Client: The target is uracil-DNA glycosylase from Anaerolineaceae.

Target sequence: MLIAEAMPENEAEYFYSSQDSLYVLNTISAFQQAGSPVHSIAEITNLGVYLTVAVKEPRPGVSMPRELIEKHVPALEAEIAQFPNLKVILLMGDVAIKALNLIARRRTGKACIPAGSTYKMRDQEFFFEGIRVFPSYLQTGKNFLIEKAKQRMVADDLQRAFDWVKQGKQ

Starting minibinder: NALKKLEKRATPEQRKVLRKIDKEFYEKLMEAKDDKEFARVVREEVKKGRKELKEAGFKMDSLGSILLVQLFTEIIAKALEAKQ

Folding the sequences together gives this model.
């Protein structure tokens, strides 16, 4: 499961509603840079990847209000609950990290991803209820296309996620 | 909202199955006494609902499958919110 931050302003640009939106093209590019020869969202889905967002509505501005993240946590928790064989969650940015931590704190009293720099901690091993968790960076933003270091880090995180799934399969 | 989108793609018989799932899945989730029972009901009802729709001839293409995930998400989220 790959969790981005929020719905696009135009719902027609969502992962499953477009062939050429930033949501689609950036995600395909990230998978290709990770060594996956996919050319569509359908091909990503055929790998067994479910794509979603933590906040089921567009960002209201530059900041993401905590109340808005909390409002949509039940829907994110419901999406996770439908995949009993889920092996990996990628958290694409701080909003997705905060959303999963709200679920974890409610269930166990503890966050699964500690506070701090994603850059420093993204190489560490984190788990949510036995599911391997990879904190990473947002791929759906306009700046992703020009942020080459961030593109490489996201691709590295995806590759590590693929390797984790392969090891579990034997 | 997902129910309305699915109904636009559905035959009259498939709409009956969709409405049955929407009602019965929620009711069974509300009867669950703890988190283990809730999780079991989710697994069983998702599997059952997909099977019943497939048997009714609902097409499990990419869009149809994603809309079904969205329907089940809405049902489960509603039940989670109702259970404090």

Consultant: Every structure and effect on binding discussed here is computed, not measured.

Client: The binder's Thr73 lies against the target's Ala75, Ala78 and Glu79 and hydrogen-bonds to Gln82. I claim p.Thr73Ile gives a better binder. Agree or disagree?

Consultant: Disagree; predicted binding is far worse, with no reliable placement on the target. Isoleucine lacks the hydroxyl that probably anchors this position. The starting design remains the template.

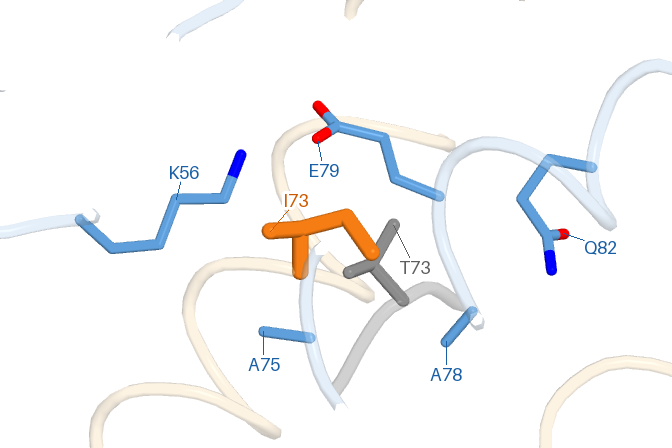
Close-up of p.Thr73Ile, old side chain gray and new orange, with target residues including Glu79 and Gln82 in blue. These views use one predicted model apiece and draw its polar contacts as dashes; the text counts only contacts that most of the models share.

Client: The binder's Ala77 touches the target's Pro74. Does the p.Ala77Ile variant hold on more tightly?

Consultant: Seemingly yes, in the prediction, so it becomes the template. Isoleucine reaches both Pro74 and Ala75 on the target, perhaps covering more nonpolar surface, although the binder's Leu80 and Glu81 lose their contacts.

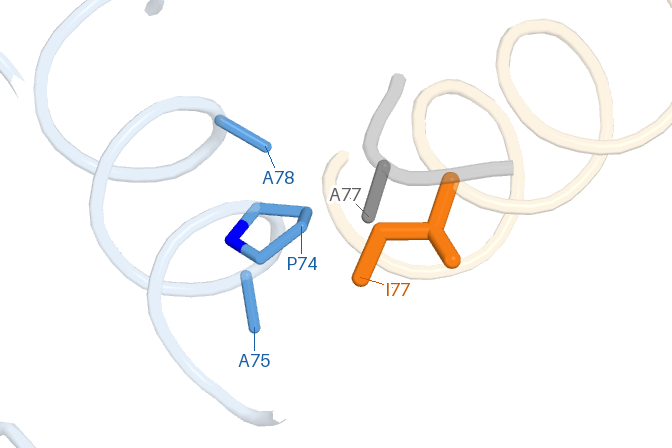
Close-up of p.Ala77Ile with the target's Pro74, Ala75 and Ala78.

Client: The binder's Ile76 rests on the target's Ala78. Estimate whether p.Ile76Arg improves, impairs or maintains binding.

Consultant: It likely impairs it severely, as no convincing complex is predicted. A long, charged side chain presumably suits alanine's small nonpolar surface poorly. Ile76 stays.

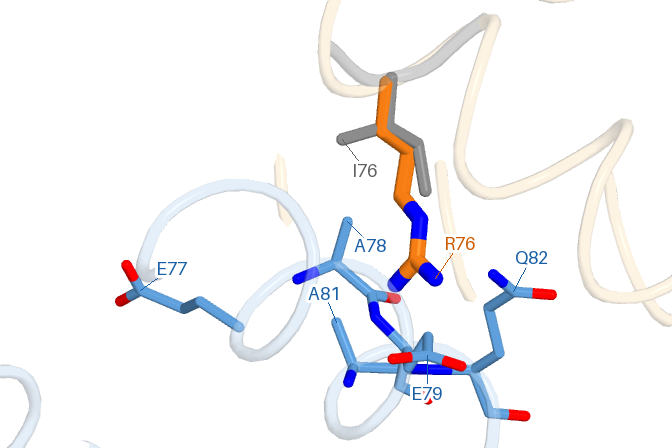
The p.Ile76Arg variant laid onto the earlier pose, with the target's Glu77, Ala78 and Gln82.

Client: The binder's Val69 contacts the target's Tyr50 and Phe83, with a backbone hydrogen bond to Gln82. Does p.Val69Leu make a better or a worse binder?

Consultant: A far worse one by prediction, with no dependable docking. The space beside those aromatic rings may be too tight for leucine. Val69 stays.

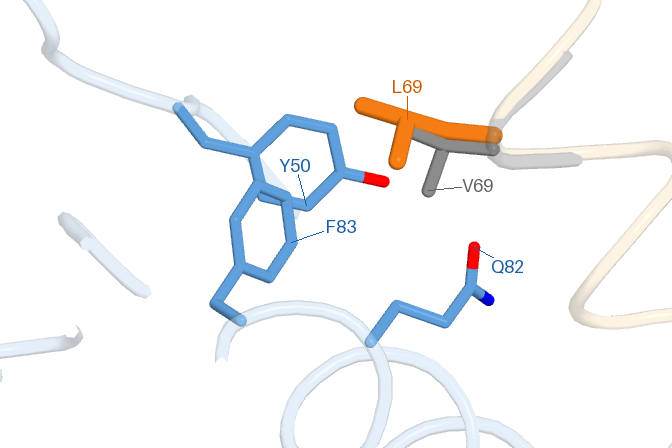
The p.Val69Leu variant laid onto the earlier pose, with the target's Tyr50, Gln82 and Phe83.

Client: The binder's Ile77 sits against the target's Pro74 and Ala75. Is the p.Ile77Ser variant a stronger binder?

Consultant: No, it is predicted to bind about as well, and the template keeps isoleucine. Serine touches the same residues, and the binder's Leu80 gains the target's Pro74, possibly compensating. Hydrophobic bulk seems dispensable here.

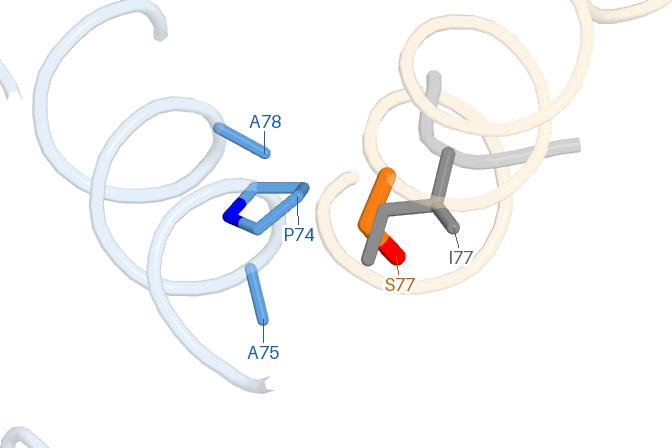
Close-up of p.Ile77Ser with the target's Pro74, Ala75 and Ala78.

Client: The binder's Leu63 only grazes the target's Tyr16. My claim is that p.Leu63Lys improves binding. Do you agree?

Consultant: I disagree; predicted binding is worse, so Leu63 stays. Lysine finds no lasting partner. The binder's Arg43 and Leu80 gain contacts, while Val69 loses its hydrogen bond and Phe72 its packing with the target's Gln82. Leucine may help position the helix indirectly.

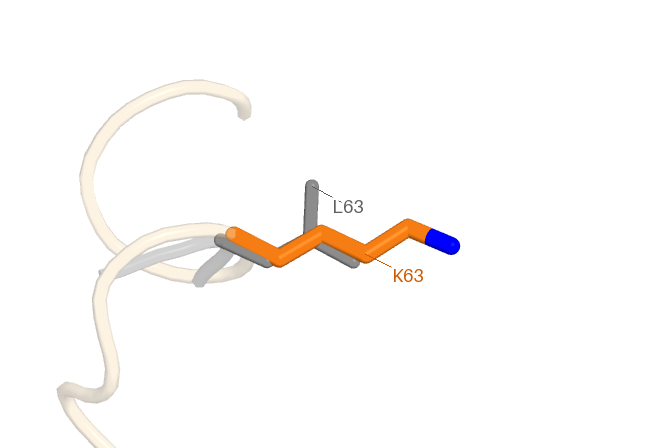
Close-up of p.Leu63Lys, the old binder laid onto the new pose, with no target residue near enough to draw.

Client: Back to the binder's Val69, beside the target's Tyr50, Phe83 and Gln82. Does p.Val69Ile tighten the grip?

Consultant: Seemingly not; the modelled grip loosens drastically, leaving no trustworthy pose. Isoleucine keeps valine's branching yet fares like leucine, suggesting that one extra carbon is too much. Valine stays.

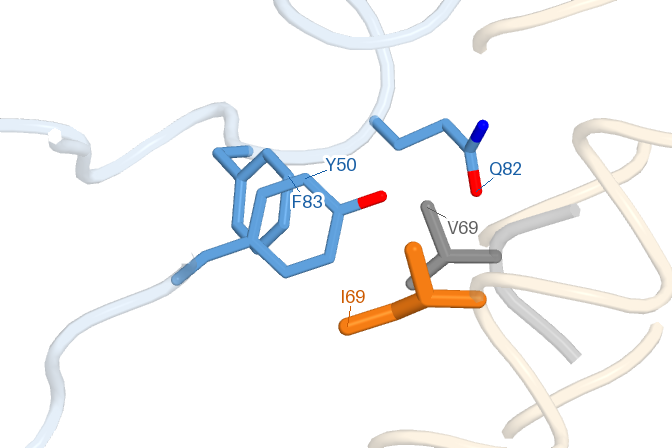
Close-up of p.Val69Ile with the target's Tyr50, Gln82 and Phe83.

Client: The binder's Ala39 has no consistent contact with the target. Would p.Ala39Asn improve, impair or maintain binding?

Consultant: It is predicted to improve it, and becomes the template. Asparagine reaches the target's Glu77 and Ala81. The binder's Phe38, Val42 and Arg43, also in helix 3, gain contacts, while Val69, Phe72 and Ile77 in helix 4 lose some. The gain may come from engaging helix 3 more fully.

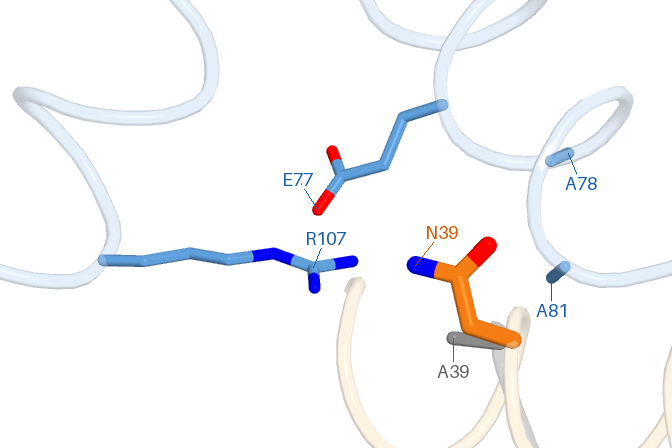
Close-up of p.Ala39Asn, the old binder laid onto the new pose, with the target's Glu77, Ala78 and Ala81.

Client: The binder's Ile77 now leans on the target's Lys56. Is the binder better or worse with p.Ile77Gln?

Consultant: Far worse, the prediction says, so Ile77 stays. Glutamine only brushes the target's Lys56 and Ala75, and the binder's Phe38 and Val42 lose contacts, though Phe72 gains one. Serine was tolerated on the earlier template, so length may matter more than polarity.

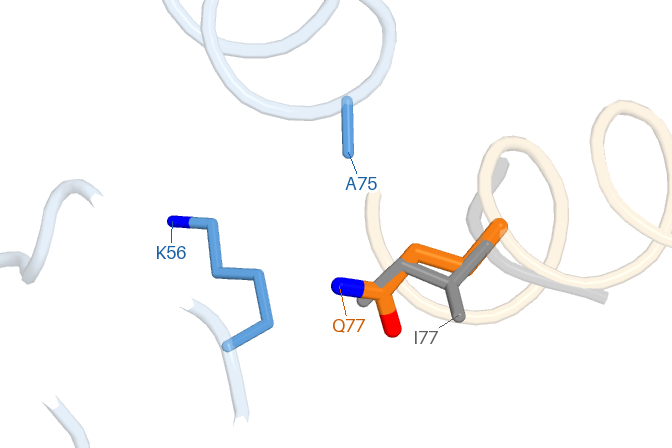
Close-up of p.Ile77Gln with the target's Lys56 and Ala75.

Client: With that same isoleucine against the target's Lys56, is the p.Ile77Leu variant stronger?

Consultant: No, it is predicted to be weaker, and isoleucine is kept. Leucine scarcely meets the target's Lys56 and Ala75, and the binder's Ser62 leaves the target's Thr45. The two side chains are equal in size, so shape probably makes the difference.

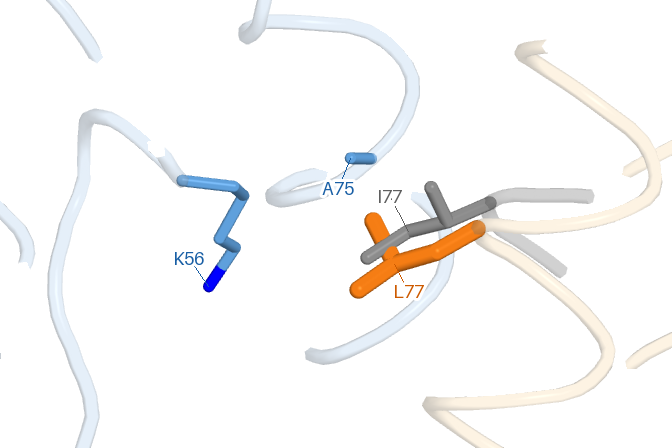
Close-up of p.Ile77Leu with the target's Lys56 and Ala75.

Client: The binder's Phe38 lies on the target's Ala78. I claim p.Phe38Leu beats the template. Agree or disagree?

Consultant: Agree; it is predicted to bind better and is carried forward. Leucine hardly touches that alanine, so contacts do not explain the gain. A smaller side chain may let the surrounding helices settle better.

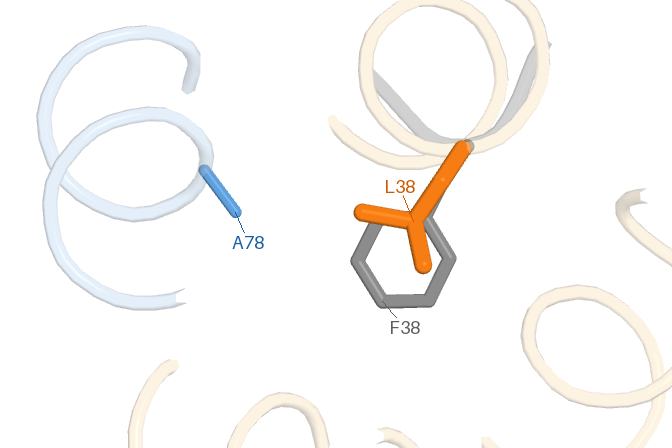
Close-up of p.Phe38Leu with the target's Ala78.

Client: The binder's Asn39 now hydrogen-bonds to the target's Glu77 and rests against it. Does the p.Asn39Phe variant hold on more tightly?

Consultant: Seemingly not; its predicted hold is much looser, so Asn39 stays. The ring touches the target's Pro74, Glu77 and Ala78 but cannot make that hydrogen bond, and the binder's Val42 loses the target's Ala81 and Gln82. Bulk probably displaces helix 3.

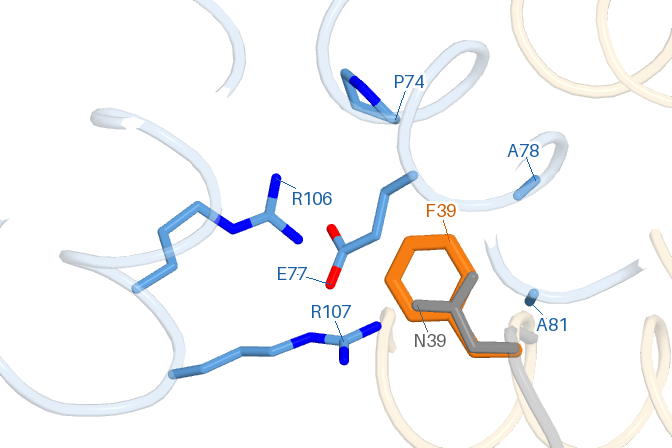
Close-up of p.Asn39Phe with the target's Pro74, Glu77 and Ala78.

Client: The binder's Leu80 covers the target's Pro74 and Ala75. Estimate the effect of p.Leu80Tyr on binding.

Consultant: It likely impairs binding greatly, according to the prediction, so Leu80 stays. Tyrosine keeps no stable contact, and the binder's Asn39 separates from the target's Glu77. The ring may not fit this small nonpolar patch.

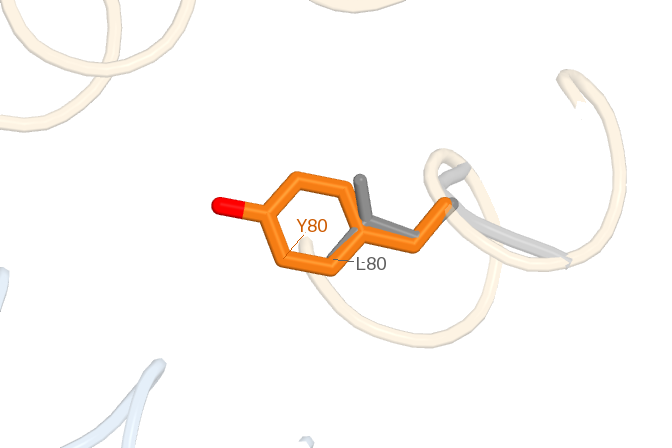
Close-up of p.Leu80Tyr, the old binder laid onto the new pose, with no target residue near enough to draw.

Client: The binder's Asp35 forms a salt bridge with the target's Arg106 but lies near the like-charged Glu77. The binder's Ile66 contacts the target's Tyr16, Thr45 and Tyr50, while its Glu81 has no regular partner. Together, do p.Asp35Val, p.Ile66Leu and p.Glu81Arg make a better or a worse binder?

Consultant: A better one, as modelled, and all three enter the template. Val35 rests against the target's Arg106, Leu66 keeps isoleucine's partners, and Arg81 skims the target's Lys56. The binder's Val46, Ser62 and Gln70 lose contacts. Relieving repulsion from the target's Glu77 could outweigh the lost salt bridge, but no single substitution can be credited.

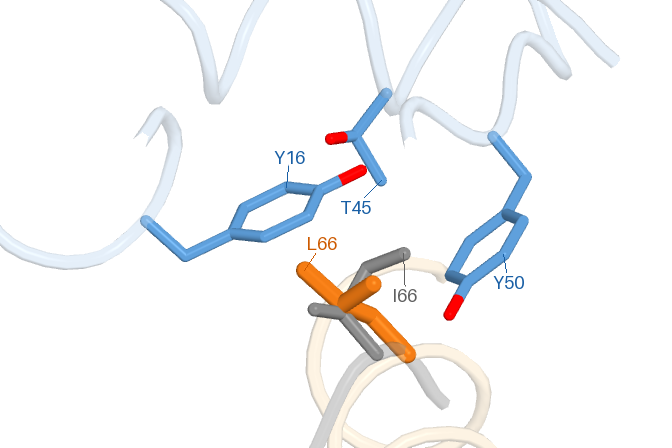
Close-up of p.Ile66Leu with the target's Tyr16, Thr45 and Tyr50.

Client: The binder's Phe72 makes only slight contact with the target's Gln82. Is the p.Phe72Trp variant stronger?

Consultant: No, predicted binding is about the same, and Phe72 stays. Tryptophan touches that glutamine just as lightly, so the larger ring apparently adds little.

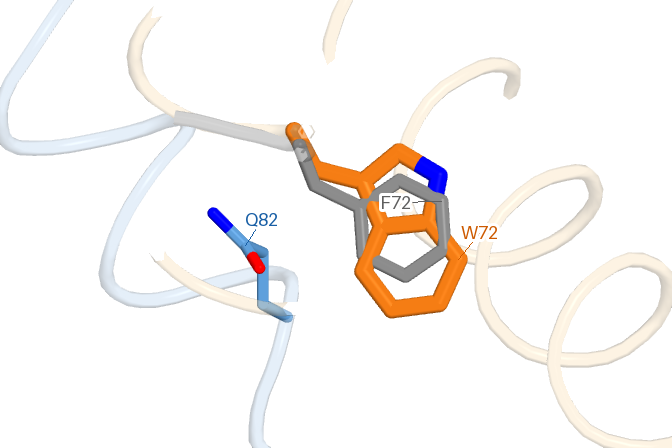
Close-up of p.Phe72Trp with the target's Gln82.

Client: The binder's Leu38 just reaches the target's Ala78. I claim p.Leu38Tyr binds better. Do you agree?

Consultant: I disagree; predicted binding is worse, so Leu38 stays. Tyrosine presses on that alanine, and the binder's Phe72 gains packing with the target's Gln82 while Val42 loses it. Leucine outdoes both phenylalanine and tyrosine, suggesting that a ring crowds this spot.

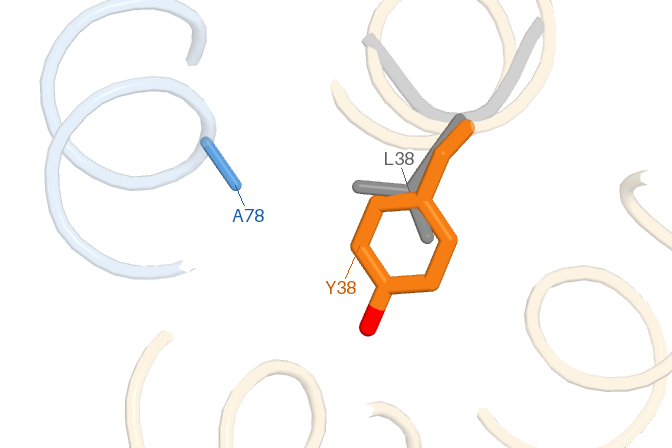
Close-up of p.Leu38Tyr with the target's Ala78.

Client: Which design is best overall?

Consultant: The one carrying p.Asp35Val, p.Phe38Leu, p.Ala39Asn, p.Ile66Leu, p.Ala77Ile and p.Glu81Arg. It is predicted to bind far better than the start, with a confidently modelled interface.

Final sequence: NALKKLEKRATPEQRKVLRKIDKEFYEKLMEAKDVKELNRVVREEVKKGRKELKEAGFKMDSLGSLLLVQLFTEIIIKALRAKQ

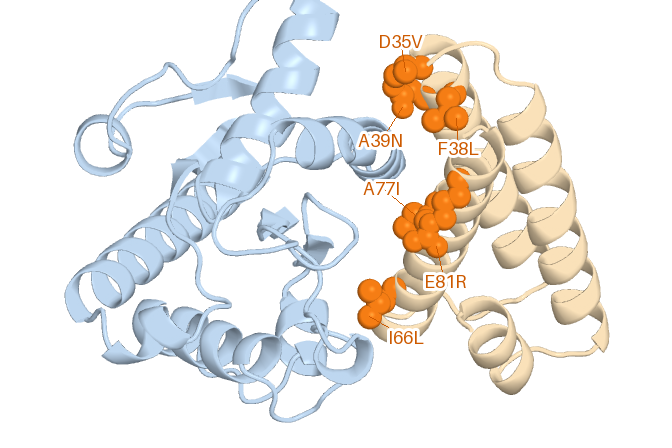
The final complex, target pale blue and binder pale orange, with side chains that differ from the start as orange spheres.

Client: What does this target want from a binder?

Consultant: The predictions favor compact side chains on helices 3 and 4, set against the target's helical stretch from Pro74 to Gln82 and nearby loops. Nonpolar binder residues supply most of the packing: Val69 on the target's Tyr50 and Phe83, Ile76 on Ala78, and Leu80 on Pro74 and Ala75. The binder's Val42 and Leu66 extend that surface.

They also favor small polar groups where the target offers a hydrogen bond: Thr73 to its Gln82 and Asn39 to its Glu77. The binder's Ser62 similarly pairs with the target's Asn46, though its importance is untested. Leucine is preferred at binder positions 38 and 63 despite little direct contact, and isoleucine at 77, where serine did about as well on an earlier template.

On the binder, the predictions argue against enlarging Val69, removing the Thr73 hydroxyl, arginine at 76, lysine at 63, glutamine or leucine at 77, and aromatic rings at 38, 39 or 80.